# Shaping a nanobody against amicyanin

How does a protein grip a surface where charged, polar and greasy groups lie side by side? Covering a hydrophobic side chain can be favorable, but covering a charged neighbor strips away water that the binder must then replace. That is the problem on the strands and loops of our target, amicyanin, a small electron-transfer copper protein.

Here is the target: MAMGSLMTSLQLPLLLALLWAGNGLASAADHQITITGMKFRSPPAELHFGDVIVWRNDDIFTHTATARDTSFDIDLPAKSEGRMTLSQAGAVDFYCRFHPAVTGKLDVRP

And here is our starting nanobody: DVQLQESGGGLVQAGGSLRLSCAASGSLLDFKQVGWWRQAPGKEREFVARIIDGVDIELADSVKGRFTISIDSAENTLALQMNRLKPEDTAVYYCFAIRNLPYWGQGTQVTVSS

Here is the predicted structure of the unmutated complex.
């Protein structure tokens, strides 16, 4: 392990740092939105680009989460779950296509 | 990733017809919605037409009775037949397809001269 091995010794700390930094950066927030009692239960207000919505349907009815601007359309069979990465900033209104009075809003910060 | 490519745009006189096509690299019948939006200069995007689950058709009120939307499954293309065109139909027309999140084409220009 002569002087030409400096890269291998420093690479081990760098690999640990990359794994450590990657683990810290991989802590993007998951936000659960649950449908119960024919109502979307929104998470706390602060959503950010790159965060994940975990849609959860705890009702016995099939629902959807359908954006009015066509930015998403998620099927949610009864007692199911779906994941969606937030890929655009801004506000979007959504509803259930089977129950149009069941509505909600996402407000995504950059 | 799914690629969408529109064609069939151009210049047409009022009262005329155009047929837009949208070719897709993945099967159009596998999408929850496929359809068209349009954007005129200086205006917000406007819904035109869509097919839901391959069978349910929705048209904007402004195009009902004039536009027809269909899928050609053999060619794997989405078509928009536009009849009795008006200057107000002048816009860039965008094809979209969505499973959970949308794919968009680059758009095709339709210009209707008075």
């Amino acid at each position: 392990m002569a002087m030409g091995s400096l890269m291998t010794s420093l690479q081990l700390p760098l690999l640990l740092a990359l794994l450590w930094a990657g683990n810290g950066l991989a802590s993007a927030a998951d936000h659960q939105i649950t449908i119960t009692g024919m109502k979307f239960r929104s998470p706390p207000a602060e959503l950010h680009f790159g965060d994940v919505i975990v849609w959860r349907n705890d009702d016995i009815f099939t629902h959807t989460a359908t954006a009015r601007d066509t930015s998403f359309d998620i099927d949610l069979p009864a007692k199911s779950e779906g994941r969606m990465t937030l890929s655009q900033a801004g506000a979007v209104d959504f509803y259930c296509r089977f129950h149009p009075a069941v509505t909600g809003k996402l407000d995504v910060r950059p | 990733d799914v690629q969408l490519q529109e064609s069939g745009g151009g210049l047409v006189q009022a009262g005329g017809s155009l047929r837009l096509s949208c070719a897709a690299s993945g099967s159009l019948l596998d999408f929850k919605q496929v359809g068209w939006w349009r954007q005129a200069p200086g205006k917000e995007r406007e819904f035109v037409a869509r097919i839901i689950d391959g069978v349910d058709i929705e048209l904007a009120d402004s195009v009902k009775g004039r536009f027809t939307i269909s899928i050609d499954s053999a060619e794997n293309t989405l078509a928009l037949q536009m009849n009795r065109l008006k200057p107000e139909d002048t816009a860039v027309y965008y094809c979209f397809a969505i499973r959970n999140l949308p794919y968009w084409g680059q758009g095709t220009q339709v210009t209707v001269s008075s």

Numbering runs sequentially along each chain and follows no antibody scheme. Every structure and outcome here comes from computation, and none from experiment. We compare each step with the baseline, the best design so far. At first that is the starting nanobody, which the modelling cannot place on the target with confidence.

## 1. I98L

We begin with I98L in the binder's third binding loop, CDR3, and the predicted binding is weaker than the baseline's. Leucine keeps isoleucine's size and hydrophobicity but moves the branch away from the backbone. Neither version docks reliably, so we cannot tie the loss to a contact.

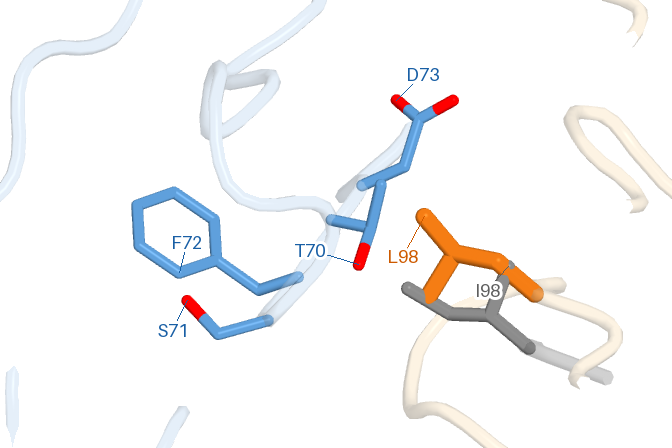
I98L near target Thr70, Ser71, Phe72 and Asp73, with the old side chain gray, the new one orange and target residues blue. The close-ups each come from a single predicted structure, whose polar contacts are dashed; the text follows the consensus of the predictions, so the two can differ.

## 2. R99Y and N100K

In the modelling, R99Y with N100K appears to compromise binding. The pair moves a positive charge one place along CDR3 and adds an aromatic ring. The placement stays uncertain, and we cannot separate the two effects.

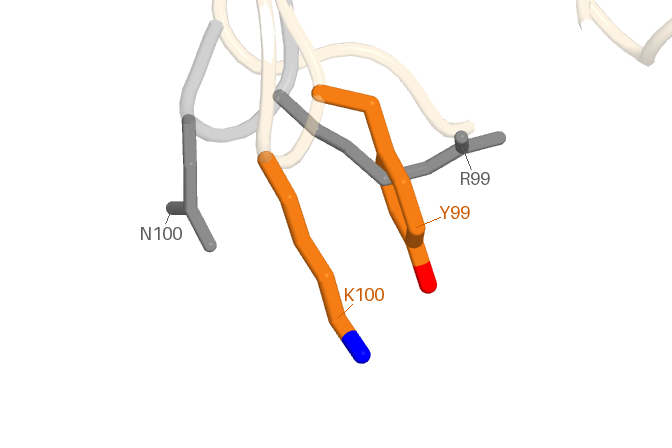
R99Y and N100K, with the old binder laid onto the new pose and no target residue close enough to draw.

## 3. L29S and I98A

L29S and I98A, compared with the baseline, produce looser predicted binding. Both remove hydrophobic bulk, in CDR1 and CDR3 respectively. That may leave less surface to bury, but without a dependable pose it is only a guess.

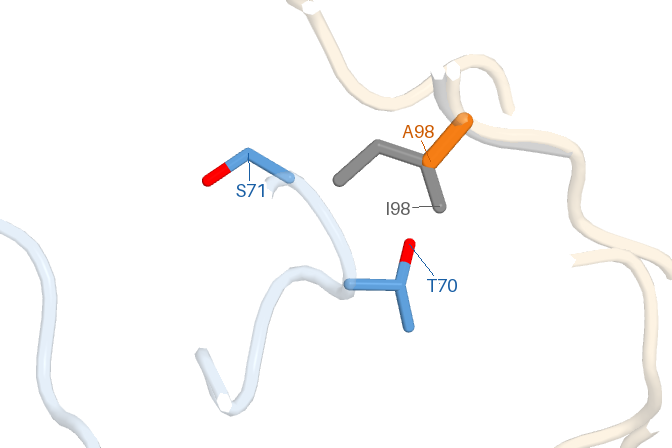
I98A with target Thr70 and Ser71, the old binder laid onto the new pose.

## 4. N100D

For N100D, the computed verdict is weakened binding. Aspartate nearly matches the shape of the binder's Asn100, but trades a neutral amide for a negative charge. No trustworthy contacts tell us whether that charge is the cause.

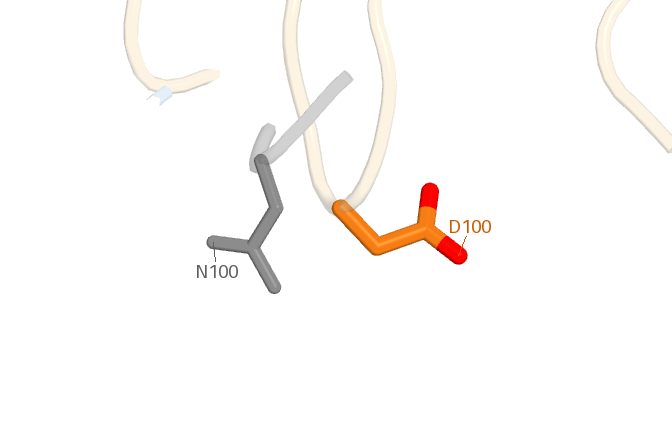
N100D, with the old binder laid onto the new pose and no target residue within drawing range.

## 5. I98T

I98T appears to reduce binding in the prediction. Threonine keeps isoleucine's branching near the backbone, while being smaller and more polar. The complex remains unsettled, so we learn only that this replacement does not help either.

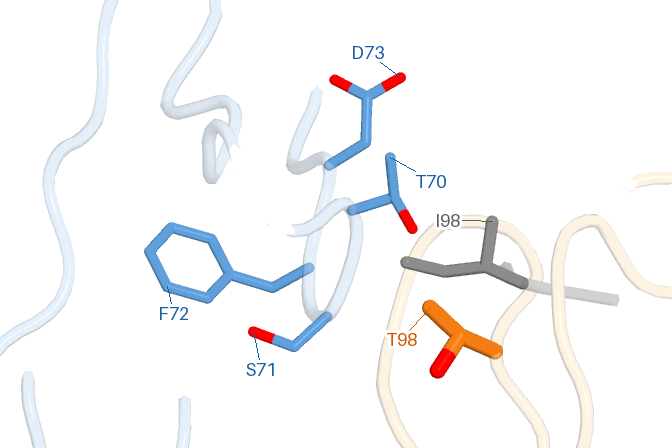
I98T beside target Thr70, Ser71, Phe72 and Asp73.

## 6. R50T

Moving to CDR2, R50T gives looser modelled binding than the baseline. A long, positive side chain becomes short and neutral. Neither has a credible position against the target, which leaves the result unexplained.

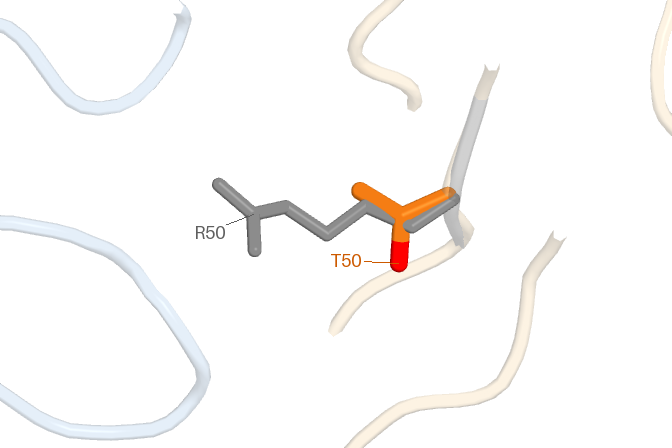
R50T, with the old binder laid onto the new pose and no target residue near enough to show.

## 7. Q33M

With Q33M in CDR1, predicted binding weakens. Methionine has roughly glutamine's reach but lacks its hydrogen-bonding amide. We still have no reliable structure in which to look for a lost partner.

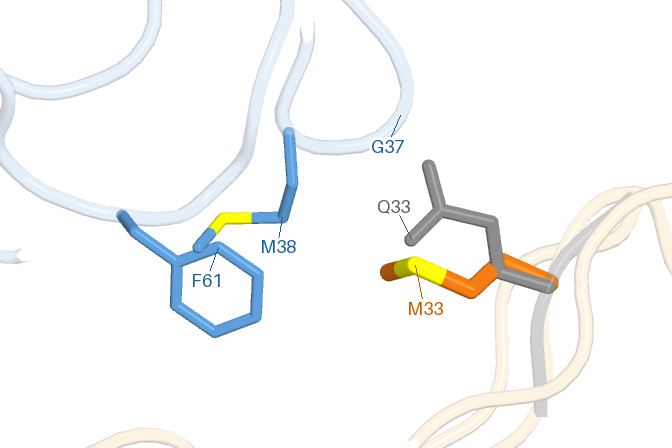
Q33M with target Gly37, Met38 and Phe61, the old binder laid onto the new pose.

## 8. R99T

According to the calculation, R99T appears to hurt binding. It shortens this CDR3 side chain and removes its charge, and the docking is as doubtful as before. We keep the binder's Arg99.

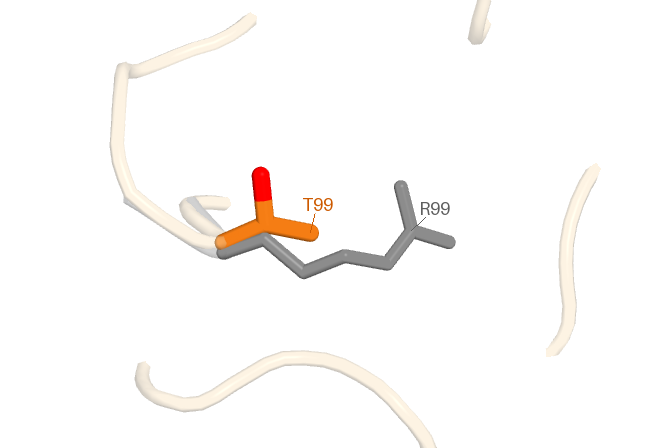
R99T, with no target residue close enough to draw.

## 9. K32Y

K32Y, set against the baseline, yields looser predicted binding. A flexible, charged chain in CDR1 gives way to a broad aromatic ring. Tyrosine is common at antibody interfaces, but here it brings no defined binding mode.

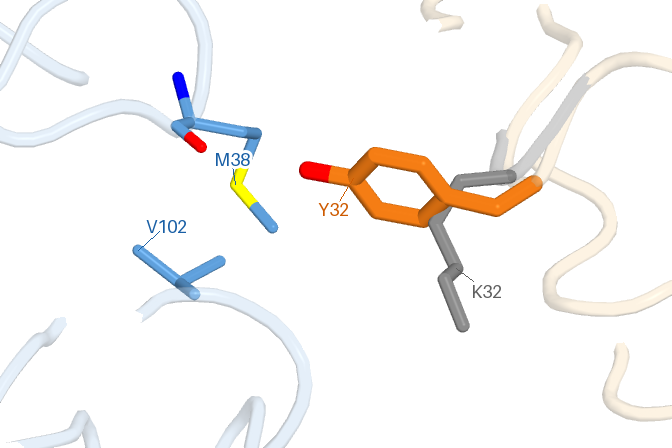
K32Y with target Met38 and Val102, the old binder laid onto the new pose.

## 10. K32H

For K32H, the prediction is weakened binding. Histidine offers a smaller ring, mostly uncharged at neutral pH. Both replacements of the binder's Lys32 give up a positive charge, which could matter, although no dependable contacts support that reading.

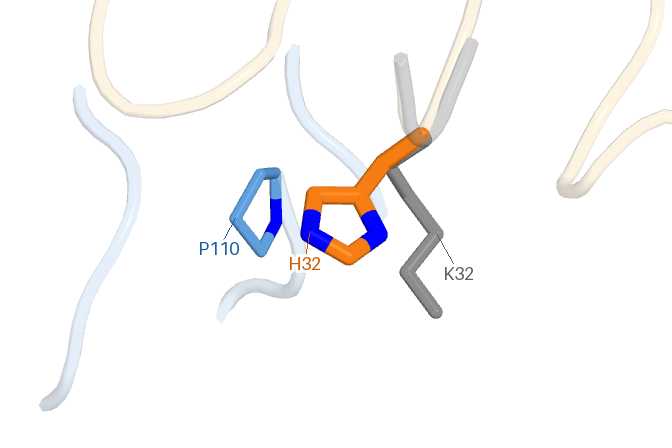
K32H with target Pro110, the old binder laid onto the new pose.

## 11. N100F

N100F appears to impair modelled binding. It puts a large hydrophobic ring where CDR3 has a small polar group. Such a ring needs a complementary surface, and the modelling finds no convincing fit.

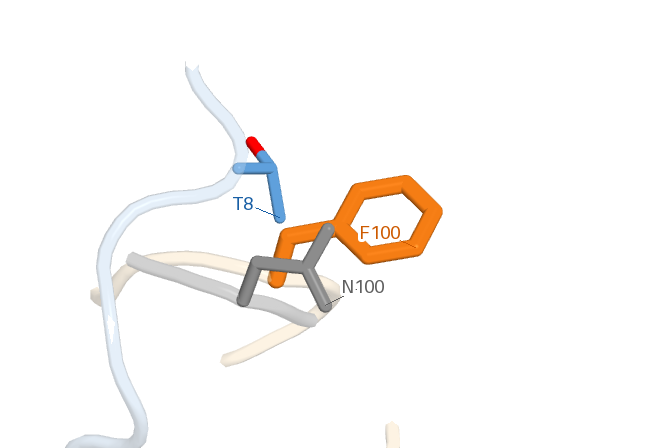
N100F with target Thr8, the old binder laid onto the new pose.

## 12. F96L and P102F

F96L with P102F produces looser computed binding than the baseline. One end of CDR3 loses an aromatic ring, while the other gains one and gives up proline's backbone restraint. With the pose unresolved, we cannot single out either mutation.

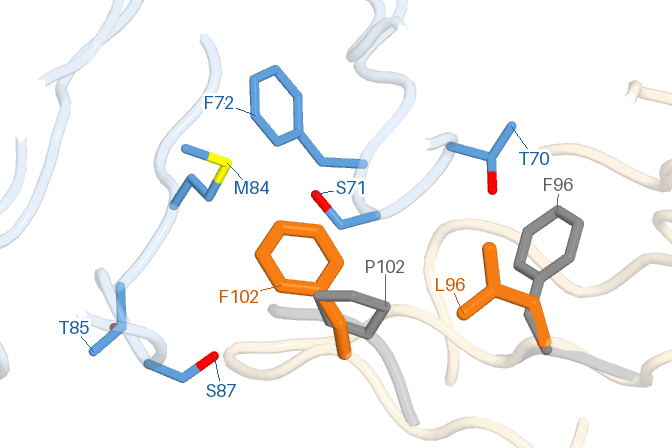
F96L and P102F with target Thr70, Ser71, Phe72, Met84, Thr85 and Ser87, the old binder laid onto the new pose.

## 13. N100H

With N100H, predicted binding is weaker. Histidine preserves some of asparagine's hydrogen-bonding ability in a bulkier shape, but there is again no secure interface to inspect. Our baseline is still the starting sequence.

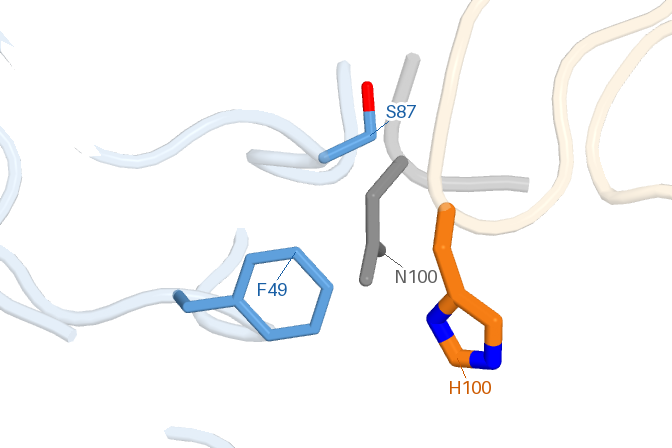
N100H with target Phe49 and Ser87, the old binder laid onto the new pose.

## 14. R50K and D53Q

In the prediction, R50K with D53Q appears to boost binding, and we now have a pose we can read. In CDR2, the binder's Lys50 grazes target Tyr95, and its Gln53 just reaches target Arg97.

Lysine keeps the positive charge with a smaller tip than arginine, while glutamine removes a negative charge. Contacts this light hardly explain the gain; perhaps the pair lets the rest of the binder settle against the target. Neither mutation is tested alone, so they share the credit, and both enter the baseline.

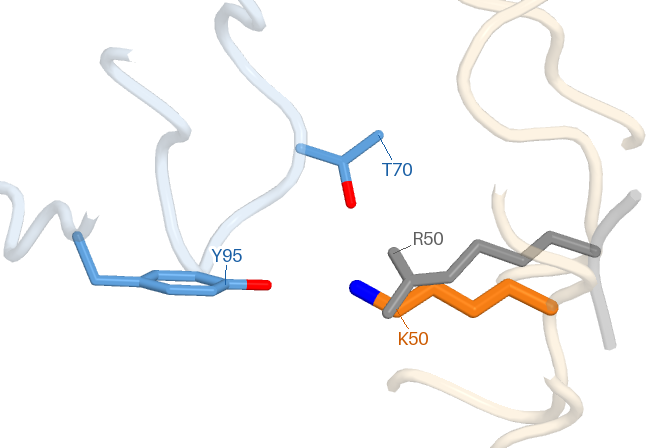
R50K with target Thr70 and Tyr95.

## 15. F96Y

F96Y, compared with this new baseline, gives looser predicted binding. The binder's Phe96 rests against target Thr70, and tyrosine does the same, so the contacts do not account for the loss. The added hydroxyl may crowd the site or be awkward to bury. We keep phenylalanine.

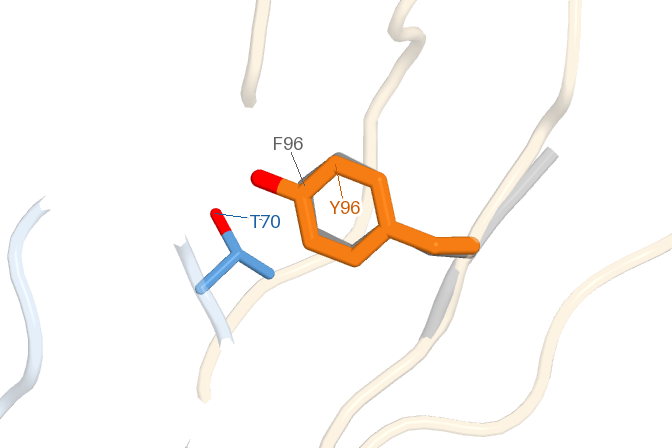
F96Y against target Thr70.

## 16. F96L

For F96L, now on its own, the computed binding is far weaker. Where the binder's Phe96 lies against target Thr70, leucine leaves us without any reliable pose. Leucine is hydrophobic too, so greasiness alone seems insufficient. Taken with the tyrosine result, this suggests a preference for a flat ring with no polar tip.

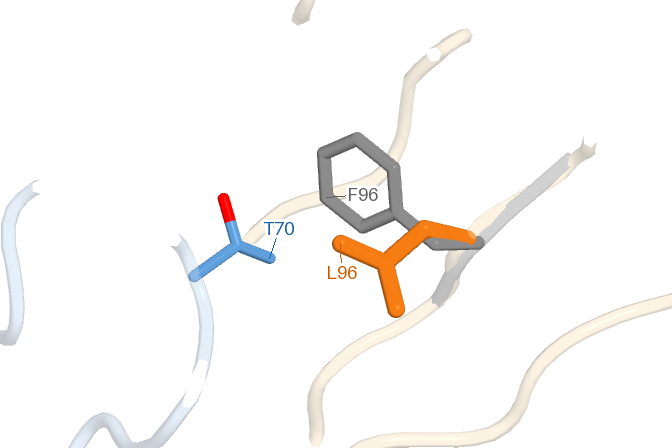
F96L with target Thr70, the variant laid onto the earlier design's pose.

## 17. R99H

R99H appears to strengthen binding in the model. Arginine and histidine both make only glancing contact with target Asp73, so no new interaction explains it. You might expect arginine to suit an acidic neighbor, but proximity does not guarantee a salt bridge.

Histidine may simply fit CDR3 better. Shortening is no general recipe, since threonine fared worse here, albeit in the starting background. We carry His99 forward.

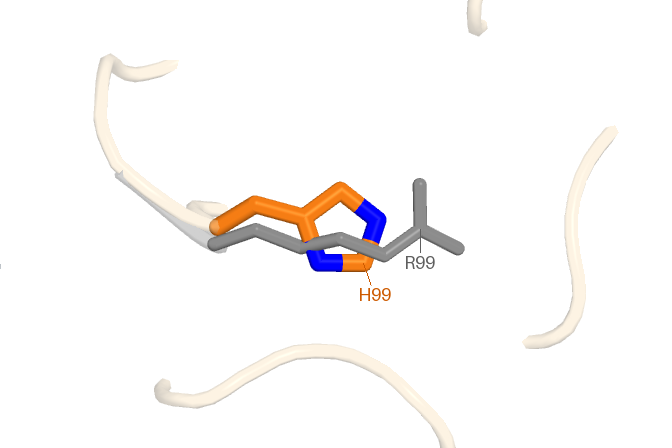
R99H, with no target residue near enough to be drawn.

## 18. P102G

P102G, measured against the baseline in the calculation, produces much looser predicted binding. The binder's Pro102 nestles against target Thr70 and Ser71, and with glycine the complex no longer has a dependable arrangement. Proline supplies both a packing surface and a restrained backbone. Glycine removes both, and either loss could be responsible, so proline stays.

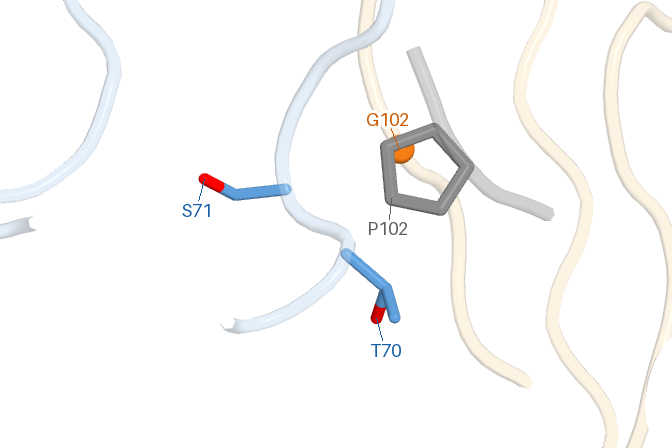
P102G beside target Thr70 and Ser71.

## 19. L101F

With L101F, predicted binding improves on the baseline. The binder's Leu101 already lies against target Phe72; phenylalanine keeps that contact and also reaches target Met84. Aromatic rings pack well against other rings and against methionine's polarizable sulfur, so the gain plausibly comes from covering more of this hydrophobic patch. We keep it.

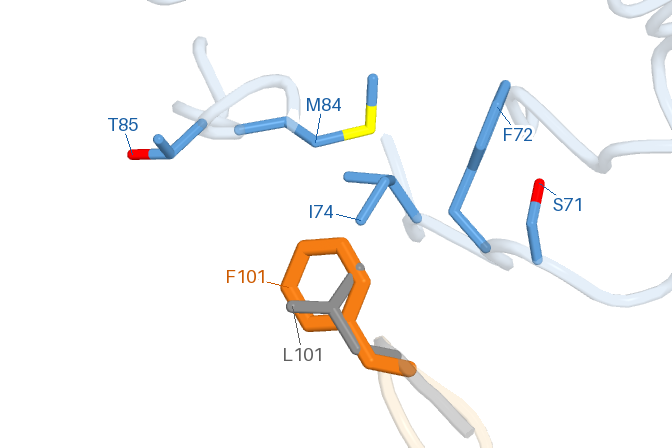
L101F among target Ser71, Phe72, Ile74, Met84 and Thr85.

## What amicyanin asks of a binder

The best design combines R50K, D53Q, R99H and L101F. Its predicted binding is far better than the start's, though the modelled interface is only moderately confident.

Here is its sequence: DVQLQESGGGLVQAGGSLRLSCAASGSLLDFKQVGWWRQAPGKEREFVAKIIQGVDIELADSVKGRFTISIDSAENTLALQMNRLKPEDTAVYYCFAIHNFPYWGQGTQVTVSS

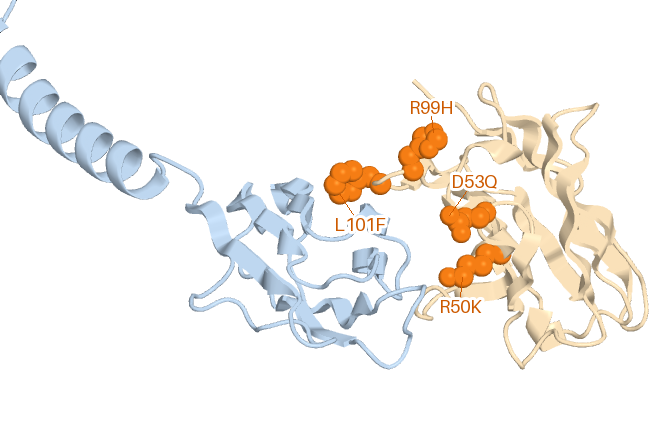
The whole final complex, with the target pale blue, the binder pale orange and side chains that differ from the start as orange spheres.

The predictions favor a hydrophobic CDR3 laid across the target's stretch from Thr70 to Ile74. The binder's Phe96 covers Thr70, and its Pro102 meets Thr70 and Ser71. Its Ile98 lies against Phe72 and Asp73, while its Phe101 spans Phe72 and Met84. The framework helps too: binder Trp37 packs against target Asp69 and Thr70 and hydrogen-bonds to Thr70, and binder Arg45 hydrogen-bonds to the Asp69 backbone.

The target's acidic strand calls for polar partners. Binder Lys32 forms a salt bridge with target Asp75, lies along Asp73 and hydrogen-bonds to its backbone. Binder Gln33 also hydrogen-bonds to Asp73, while binder Asn100 pairs with it backbone to backbone and touches target Ile74. Every replacement at binder positions 32, 33, 98 and 100 scores worse, but all precede a reliable pose, so they do not test these contacts directly.

At the margins, the predictions prefer the binder's Lys50 and Gln53 as a pair, and histidine at 99, for reasons the contacts leave open. They argue against tyrosine at 96, and most strongly against leucine at 96 or glycine at 102. What they favor overall is phenylalanine at 96 and 101, proline at 102, and a positive charge and hydrogen-bonding groups facing the target's aspartates.